# Fitting an antibody Fv to a hydrogenase surface

The hydrogenase surface covered by this antibody Fv is built from strands and their neighbouring loops, with hydrophobic side chains lying among polar and acidic ones. All structures and outcomes here are computational predictions, untested by experiment.

Target sequence: MCLAIPAKVLELNGNVAKVDFGQGVAREVNIMLVEAKVGDYVLVHAGYAIEKLDQKAAEESLNTWREILEQS

Starting design: VH: EVQLVQSGAEVKKPGESLKISCKGSGYNFLDYGIGWVRQMPGKGLEWMGMILIHIGITRYSPSFQGQVTISADKSITTAYLQWSSLKASDTAMYYCARVEPTGFNMKLEPWGQGTLVTVSS VL: DIVMTQTPLSSPVTLGQPASISCRSSQSLFLFEGYTSLSWLQQRPGQPPRLLIYKASTRYSGVPDRFSGSGAGTDFTLKISRVEAEDVGVYYCMQDYQLPLTFGGGTKVEIK

The predicted pose of the binder on its target:
Amino acid sequence: MCLAIPAKVLELNGNVAKVDFGQGVAREVNIMLVEAKVGDYVLVHAGYAIEKLDQKAAEESLNTWREILEQS
Amino acid sequence: EVQLVQSGAEVKKPGESLKISCKGSGYNFLDYGIGWVRQMPGKGLEWMGMILIHIGITRYSPSFQGQVTISADKSITTAYLQWSSLKASDTAMYYCARVEPTGFNMKLEPWGQGTLVTVSS
Amino acid sequence: DIVMTQTPLSSPVTLGQPASISCRSSQSLFLFEGYTSLSWLQQRPGQPPRLLIYKASTRYSGVPDRFSGSGAGTDFTLKISRVEAEDVGVYYCMQDYQLPLTFGGGTKVEIK
Repeated sequence: MCLAIPAKVLELNGNVAKVDFGQGVAREVNIMLVEAKVGDYVLVHAGYAIEKLDQKAAEESLNTWREILEQS
Repeated sequence: EVQLVQSGAEVKKPGESLKISCKGSGYNFLDYGIGWVRQMPGKGLEWMGMILIHIGITRYSPSFQGQVTISADKSITTAYLQWSSLKASDTAMYYCARVEPTGFNMKLEPWGQGTLVTVSS
Repeated sequence: DIVMTQTPLSSPVTLGQPASISCRSSQSLFLFEGYTSLSWLQQRPGQPPRLLIYKASTRYSGVPDRFSGSGAGTDFTLKISRVEAEDVGVYYCMQDYQLPLTFGGGTKVEIK
């Protein structure tokens, strides 16, 4: 059961963002559930950005967030 | 069989509180959301809001923000819609629908049978 | 909010003949690479809505192939190739491009 994975918004086109899950892994996600801009960090669940993250906390814990969220 | 079963019809007076329920079965409740839709008598559909069950995130239509509360109890696979103080204008049919947030779309299927709420003096 | 406008309001149709329902959105519903955030719902008399079409043109499981969706951008069409008695009801378009989710006003299909 994968809850949500943190990612950084690289690009926006309408309600689609290209996000970086770290270490070069990038994917498109739907941002309709949040107000996000390029450079923001978001939690991703089921192809949707569901929450905007505090930037400093996200950068410090990106890999840890990924591990924790994938376990549940 | 995937089903949503809603609580029964309600007859209330203005100012009373109300909590109606939507119980999901036949699927993994945590992997989906539950949305609530109002249909006023003889009118169309209005999205009220939803809850994404596993992560507990709620989103409301601006028209209903502060007017209702959407919640869920994961242990009994049930979502709720509640009012703290009903108005006569809340008289309507209320549907729940399962929200499948996959593949960049939100499929609303299946729908519950509806709960008729009548608010009158 | 995205406004969804349906025409006609009512569509009386002879049994066995086609029906066509139009839906226009106040902004593009194009999301990403083959995804258009437009669904069609059917509400038979006295019943809850049911999903017919999602992503503008994809039929939901169990929906007869006489129902088809088309369109892109802001203009969408639901077609019923040969209307049957069980198709009587109100049809709604819905967008899931942004919150709040919004519906068209509905089109009543009836047998004349």

Binder residues are marked VH or VL, and unmarked residues belong to the target. Numbering runs sequentially along each chain and follows no antibody scheme.

## VL Tyr97His

Q: The starting design has no reliable pose, so its contacts are unknown. What happens when VL Tyr97, in CDR-L3, becomes the smaller histidine?

A: Computed binding goes down, and tyrosine stays. The pose remains too uncertain to suggest why.

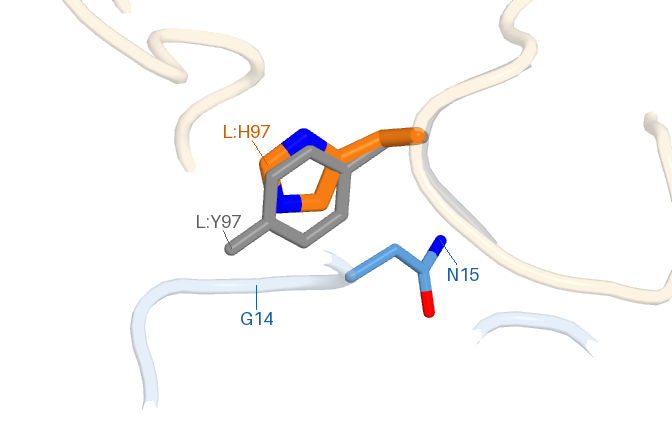
VL Tyr97His near target Gly14 and Asn15, with the old binder overlaid on the new pose, the old side chain gray, the new one orange and target residues blue. The close-ups each come from a single predicted structure, whose polar contacts are dashed; the description keeps to bonds found in a majority of the models.

## VL Leu101Lys

Q: VL Leu101 also sits in CDR-L3, with unknown contacts. How does a positively charged lysine fare there?

A: It is predicted to weaken binding and is dropped. Again, there is no dependable pose to explain the result.

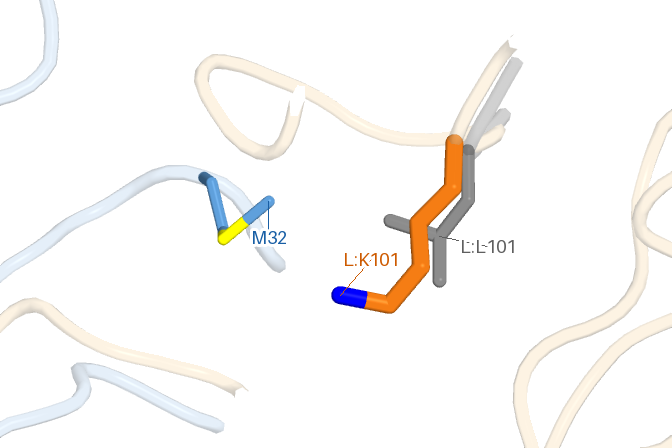
VL Leu101Lys near target Met32.

## VH Ile55Phe

Q: VH Ile55 lies in CDR-H2, its partners likewise unknown. What does exchanging its branched side chain for an aromatic ring do?

A: Computed binding rises sharply, making this the best design so far. The Fv now takes a well-defined pose, with the ring against Ala4, His45 and Ile50. Its broad face probably fills this largely nonpolar patch better than isoleucine can.

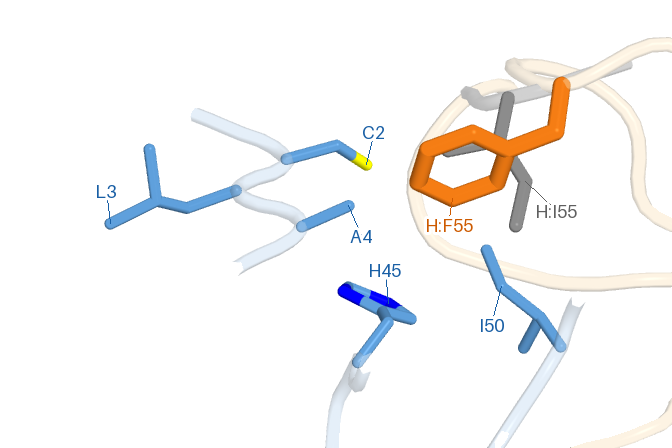
VH Ile55Phe among target Cys2, Leu3, Ala4, His45 and Ile50.

## VL Phe32Lys

Q: In CDR-L1, VL Phe32 rests against Val16 and Glu28. What follows when it becomes lysine?

A: The mutation is predicted to strengthen binding and is carried forward. Lysine forms a salt bridge with Glu28 and likely suits that acidic neighbour better than an uncharged ring. Elsewhere, VH Phe55 reaches Cys2, and the VH Phe104 backbone gains a hydrogen bond to Asn30.

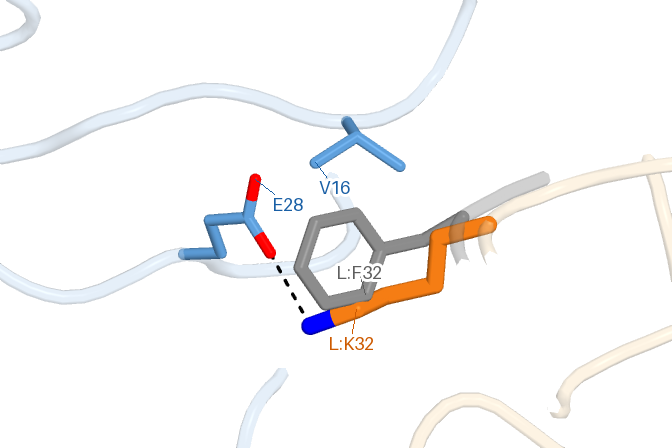
VL Phe32Lys beside target Val16 and Glu28.

## VH Ile57Val

Q: VH Ile57, in CDR-H2, lies against Ile50 and Glu51. Does trimming it to valine matter?

A: Computed binding hardly moves, so isoleucine stays. Valine touches only Glu51, suggesting that this position's contact with Ile50 is dispensable.

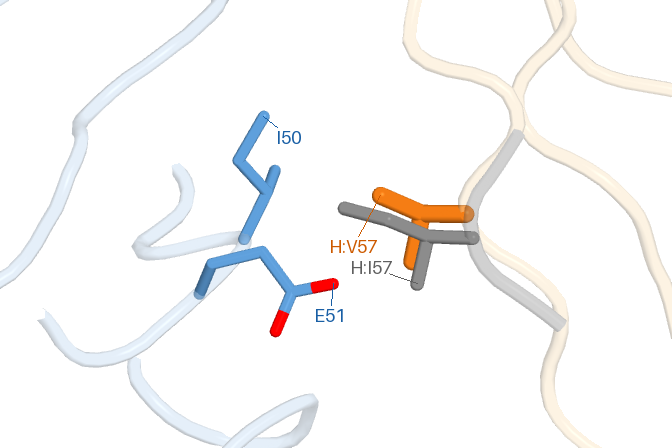
VH Ile57Val beside target Ile50 and Glu51.

## VH Leu30Ile

Q: VH Leu30, in CDR-H1, only grazes Cys2. How does its isomer isoleucine compare?

A: Predicted binding is much the same, and leucine is retained. Isoleucine makes no consistent target contact, so this position seems peripheral.

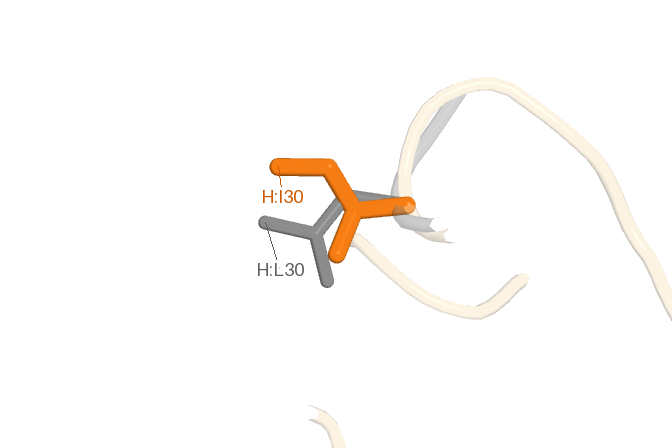
VH Leu30Ile, with no target residue near enough to draw.

## VH Arg59Lys

Q: In CDR-H2, VH Arg59 donates hydrogen bonds to the backbone of Leu33 and Ile50. What if lysine carries the positive charge instead?

A: Computed binding holds steady, and arginine stays. Lysine keeps only the bond to Leu33, which suggests that the pair of bonds is not essential.

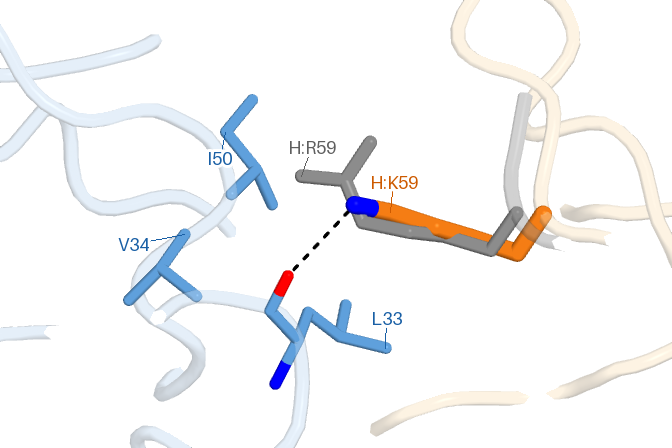
VH Arg59Lys near target Leu33, Val34 and Ile50.

## VH Asp31Ser

Q: VH Asp31, in CDR-H1, brushes Met1 and Cys2. What does a small, neutral serine do here?

A: The complex is predicted to be about as stable, and the variant is set aside. Serine just reaches Cys2. The VH Phe104 bond to Asn30 and the VH Met106 contact with Leu33 disappear, apparently at little cost.

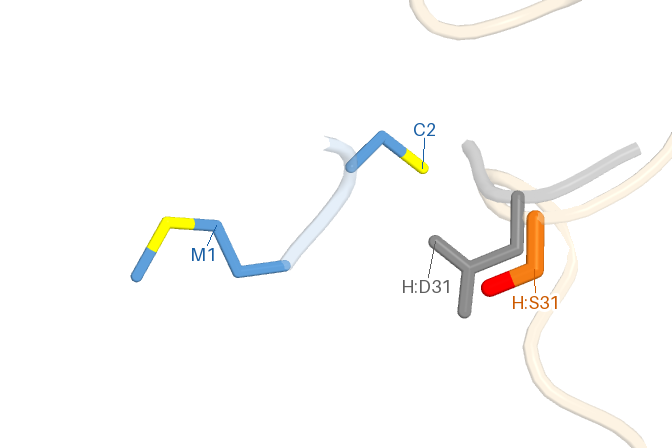
VH Asp31Ser near target Met1 and Cys2.

## VH Phe104Trp

Q: VH Phe104, in CDR-H3, lies across Glu28, Val29 and Asn30, while its backbone hydrogen-bonds to Asn30 and Tyr48. How does the larger tryptophan fare?

A: Computed binding stays level, so phenylalanine remains. Tryptophan covers the same three residues plus Val16, but both backbone bonds go, as does one from VH Met106 to Tyr48. The extra packing may offset those losses.

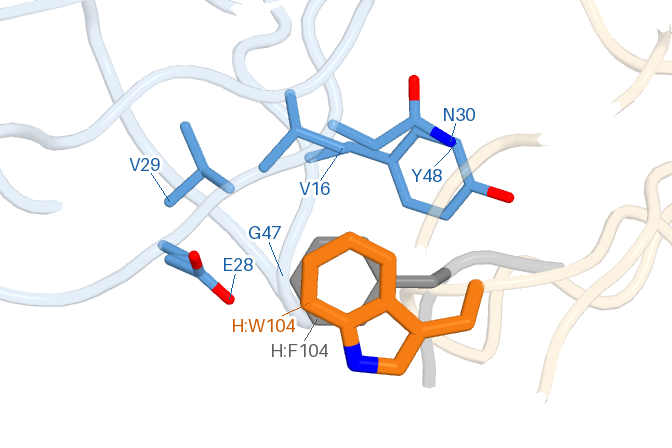
VH Phe104Trp with target Val16, Glu28, Val29, Asn30, Gly47 and Tyr48.

## VH Asn105Val

Q: Next along CDR-H3, VH Asn105 hydrogen-bonds to Tyr48 through its backbone. What happens with valine?

A: Little changes in predicted binding, and asparagine stays. The bond survives, plausibly because it needs no particular side chain. However, VH Phe104 loses its bond to Asn30, and VH Met106 its contacts with Leu33 and Tyr48.

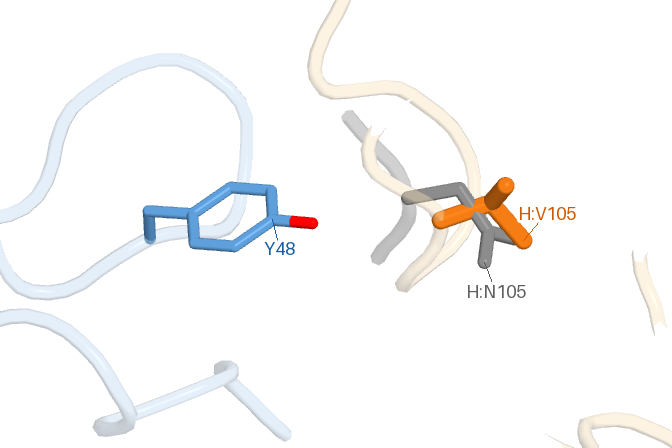
VH Asn105Val beside target Tyr48.

## VH Thr102Phe

Q: VH Thr102, in CDR-H3, lightly touches Ala46 and Tyr48. What comes of placing a bulky phenylalanine there?

A: Computed binding is essentially unchanged, and threonine is kept. The ring settles against Ala46, whose small surface may offer too little to matter.

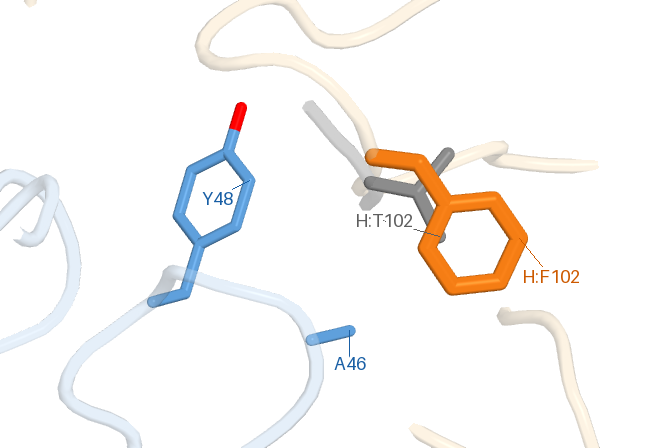
VH Thr102Phe near target Ala46 and Tyr48.

## VH Phe104Leu

Q: VH Phe104 spans Glu28, Val29 and Asn30. What if it becomes leucine, still hydrophobic but without a ring?

A: This variant is predicted to destabilize the complex and is dropped. Leucine keeps both backbone bonds but no longer reaches Glu28. VL Lys32 now packs against that residue, and VH Phe55 loses Cys2. Taken with the tryptophan result, this suggests that broad aromatic coverage matters more here than the backbone bonds.

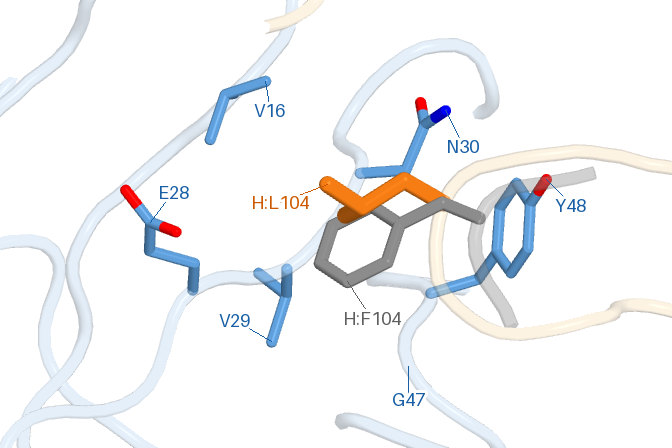
VH Phe104Leu with target Val16, Glu28, Val29, Asn30, Gly47 and Tyr48.

## VH His54Val

Q: VH His54, in CDR-H2, leans on Cys2. Does valine behave differently?

A: No appreciable shift in binding is predicted, so histidine stays. Valine also meets Cys2, implying that this contact needs no ring. The VH Phe104 bond to Asn30 and the VH Met106 contact with Leu33 are lost.

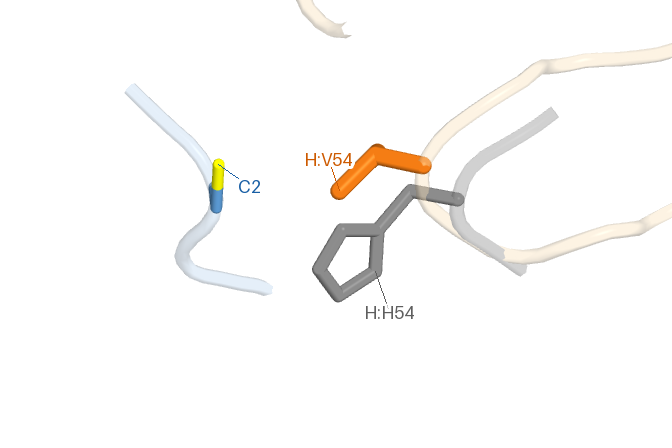
VH His54Val beside target Cys2.

## VH Pro101Met

Q: VH Pro101, in CDR-H3, sits against Tyr48. What happens when rigid proline gives way to long, flexible methionine?

A: Computed binding goes up, and this variant becomes the best design so far. Methionine touches both Leu33 and Tyr48, although VH Met106 loses its backbone bond to Tyr48. Wider hydrophobic contact may contribute, as may freeing the loop from proline's constraint.

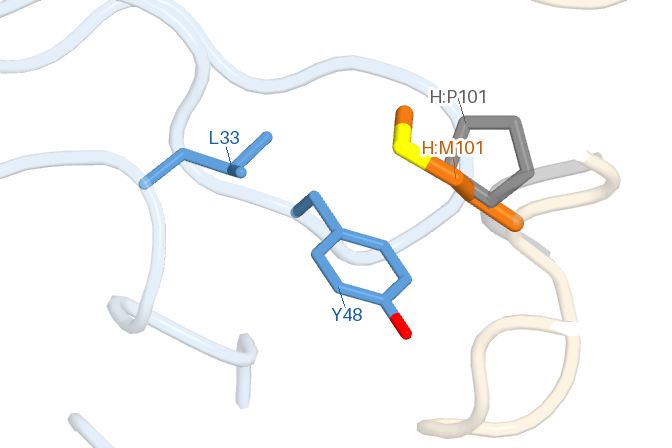
VH Pro101Met with target Leu33 and Tyr48.

## VH Thr102Asn

Q: VH Thr102 still only skims Ala46 and Tyr48. How does the polar amide of asparagine compare?

A: Predicted binding is similar, and threonine stays. Asparagine touches the same pair just as lightly. VH Gly103 gains a backbone-to-backbone bond with Ala46 and VH Phe104 reaches Val16, while VH Met101 loses Leu33 and VL Lys32 loses Val16. These shifts may cancel out.

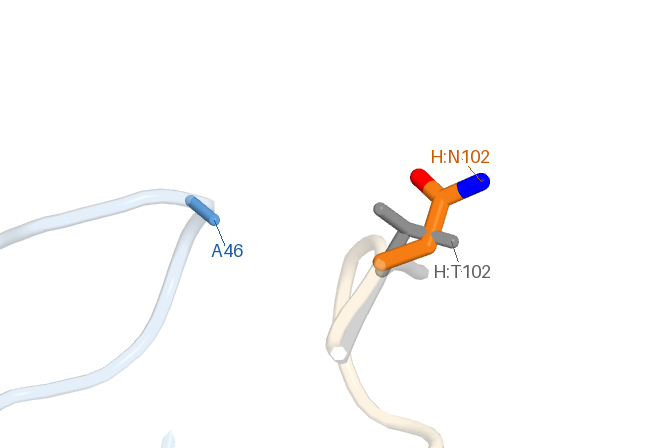
VH Thr102Asn near target Ala46.

## VH Asp31Ser alongside VH Met101

Q: With VH Met101 in place, VH Asp31 grazes only Cys2. What does serine do in this setting?

A: Once more, computed binding barely shifts, and aspartate remains. Serine keeps the faint contact, while VL Lys32 slips off Val16. The negative charge here seems unimportant.

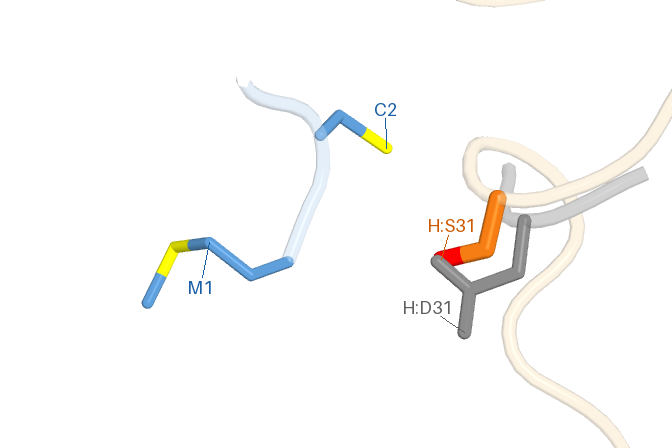
VH Asp31Ser with target Met1 and Cys2.

## VH Arg59Tyr

Q: VH Arg59 now forms a salt bridge with Glu51 as well as its bonds to the Leu33 and Ile50 backbone. What follows from an uncharged tyrosine?

A: Predicted stability is about equal, so arginine stays. Tyrosine bonds to the Ile50 backbone and rests on Leu33, which VH Met101 no longer touches. The ring's packing may compensate for the missing salt bridge.

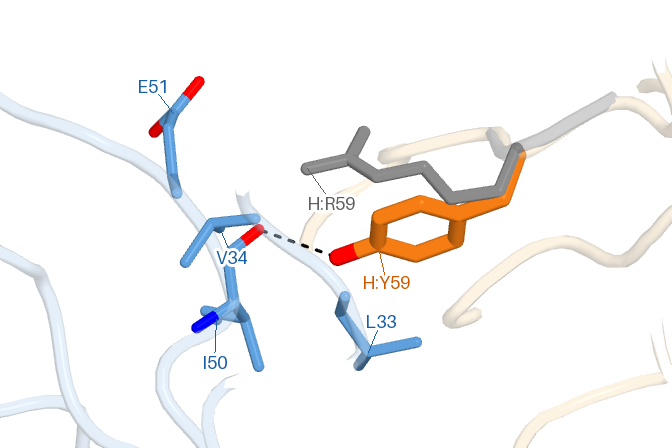
VH Arg59Tyr near target Leu33, Val34, Ile50 and Glu51.

## VH Arg59Trp

Q: What if VH Arg59, with those same polar links to Leu33, Ile50 and Glu51, becomes tryptophan?

A: Computed binding is practically unmoved, and the mutation is not adopted. Tryptophan bonds to the Leu33 backbone and lies against Leu33 and Ile50, while VH Met101 again loses Leu33. Every residue tried here donates a hydrogen bond to the target backbone, which may explain the tolerance.

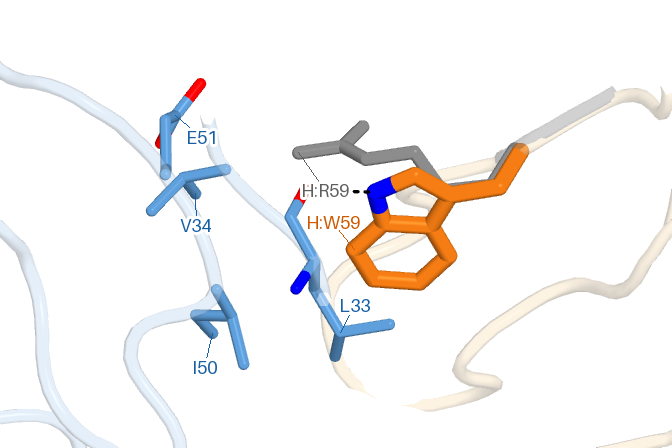
VH Arg59Trp near target Leu33, Val34, Ile50 and Glu51.

## VH Ile55Phe, VL Phe32Lys and VH Pro101Met together

The best design overall carries these three mutations. It has a confidently modelled interface and is predicted to bind far more strongly than the starting design.

Final design: VH: EVQLVQSGAEVKKPGESLKISCKGSGYNFLDYGIGWVRQMPGKGLEWMGMILIHFGITRYSPSFQGQVTISADKSITTAYLQWSSLKASDTAMYYCARVEMTGFNMKLEPWGQGTLVTVSS VL: DIVMTQTPLSSPVTLGQPASISCRSSQSLFLKEGYTSLSWLQQRPGQPPRLLIYKASTRYSGVPDRFSGSGAGTDFTLKISRVEAEDVGVYYCMQDYQLPLTFGGGTKVEIK

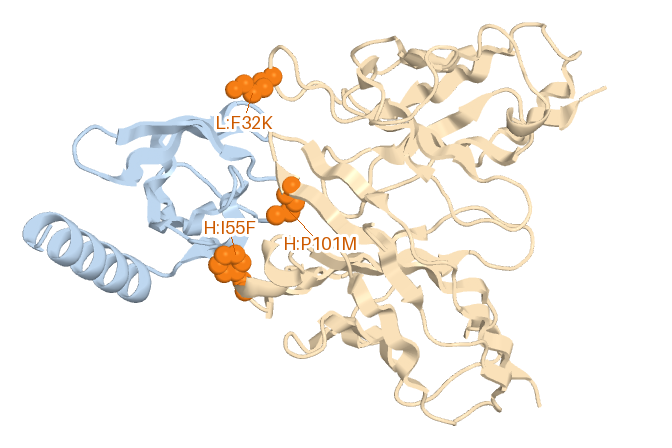
The final complex, with the target pale blue, the binder pale orange and side chains that differ from the start as orange spheres.

## What this target wants from a binder

Above all, the predictions favor phenylalanine at VH position 55, against Cys2, Leu3, Ala4, His45 and Ile50. They also favor a positive lysine at VL 32 facing Glu28, a flexible, hydrophobic methionine at VH 101 beside Leu33 and Tyr48, and an aromatic ring at VH 104 across Glu28, Val29 and Asn30.

Around these, VH 59 accepts either charged or aromatic hydrogen-bond donors. VH Met50, VH Leu52, VH Met106 and VL Leu99 add hydrophobic cover over Met32, Leu33 and Ile50, though no variant tests their contribution. The mutations tried at VH 30, 31, 54, 57, 102 and 105 leave computed binding about level, so a contact gained or lost is not enough to judge a design.

The predictions argue against leucine at VH 104 and, at least in the starting design with its uncertain pose, against histidine at VL 97 and lysine at VL 101.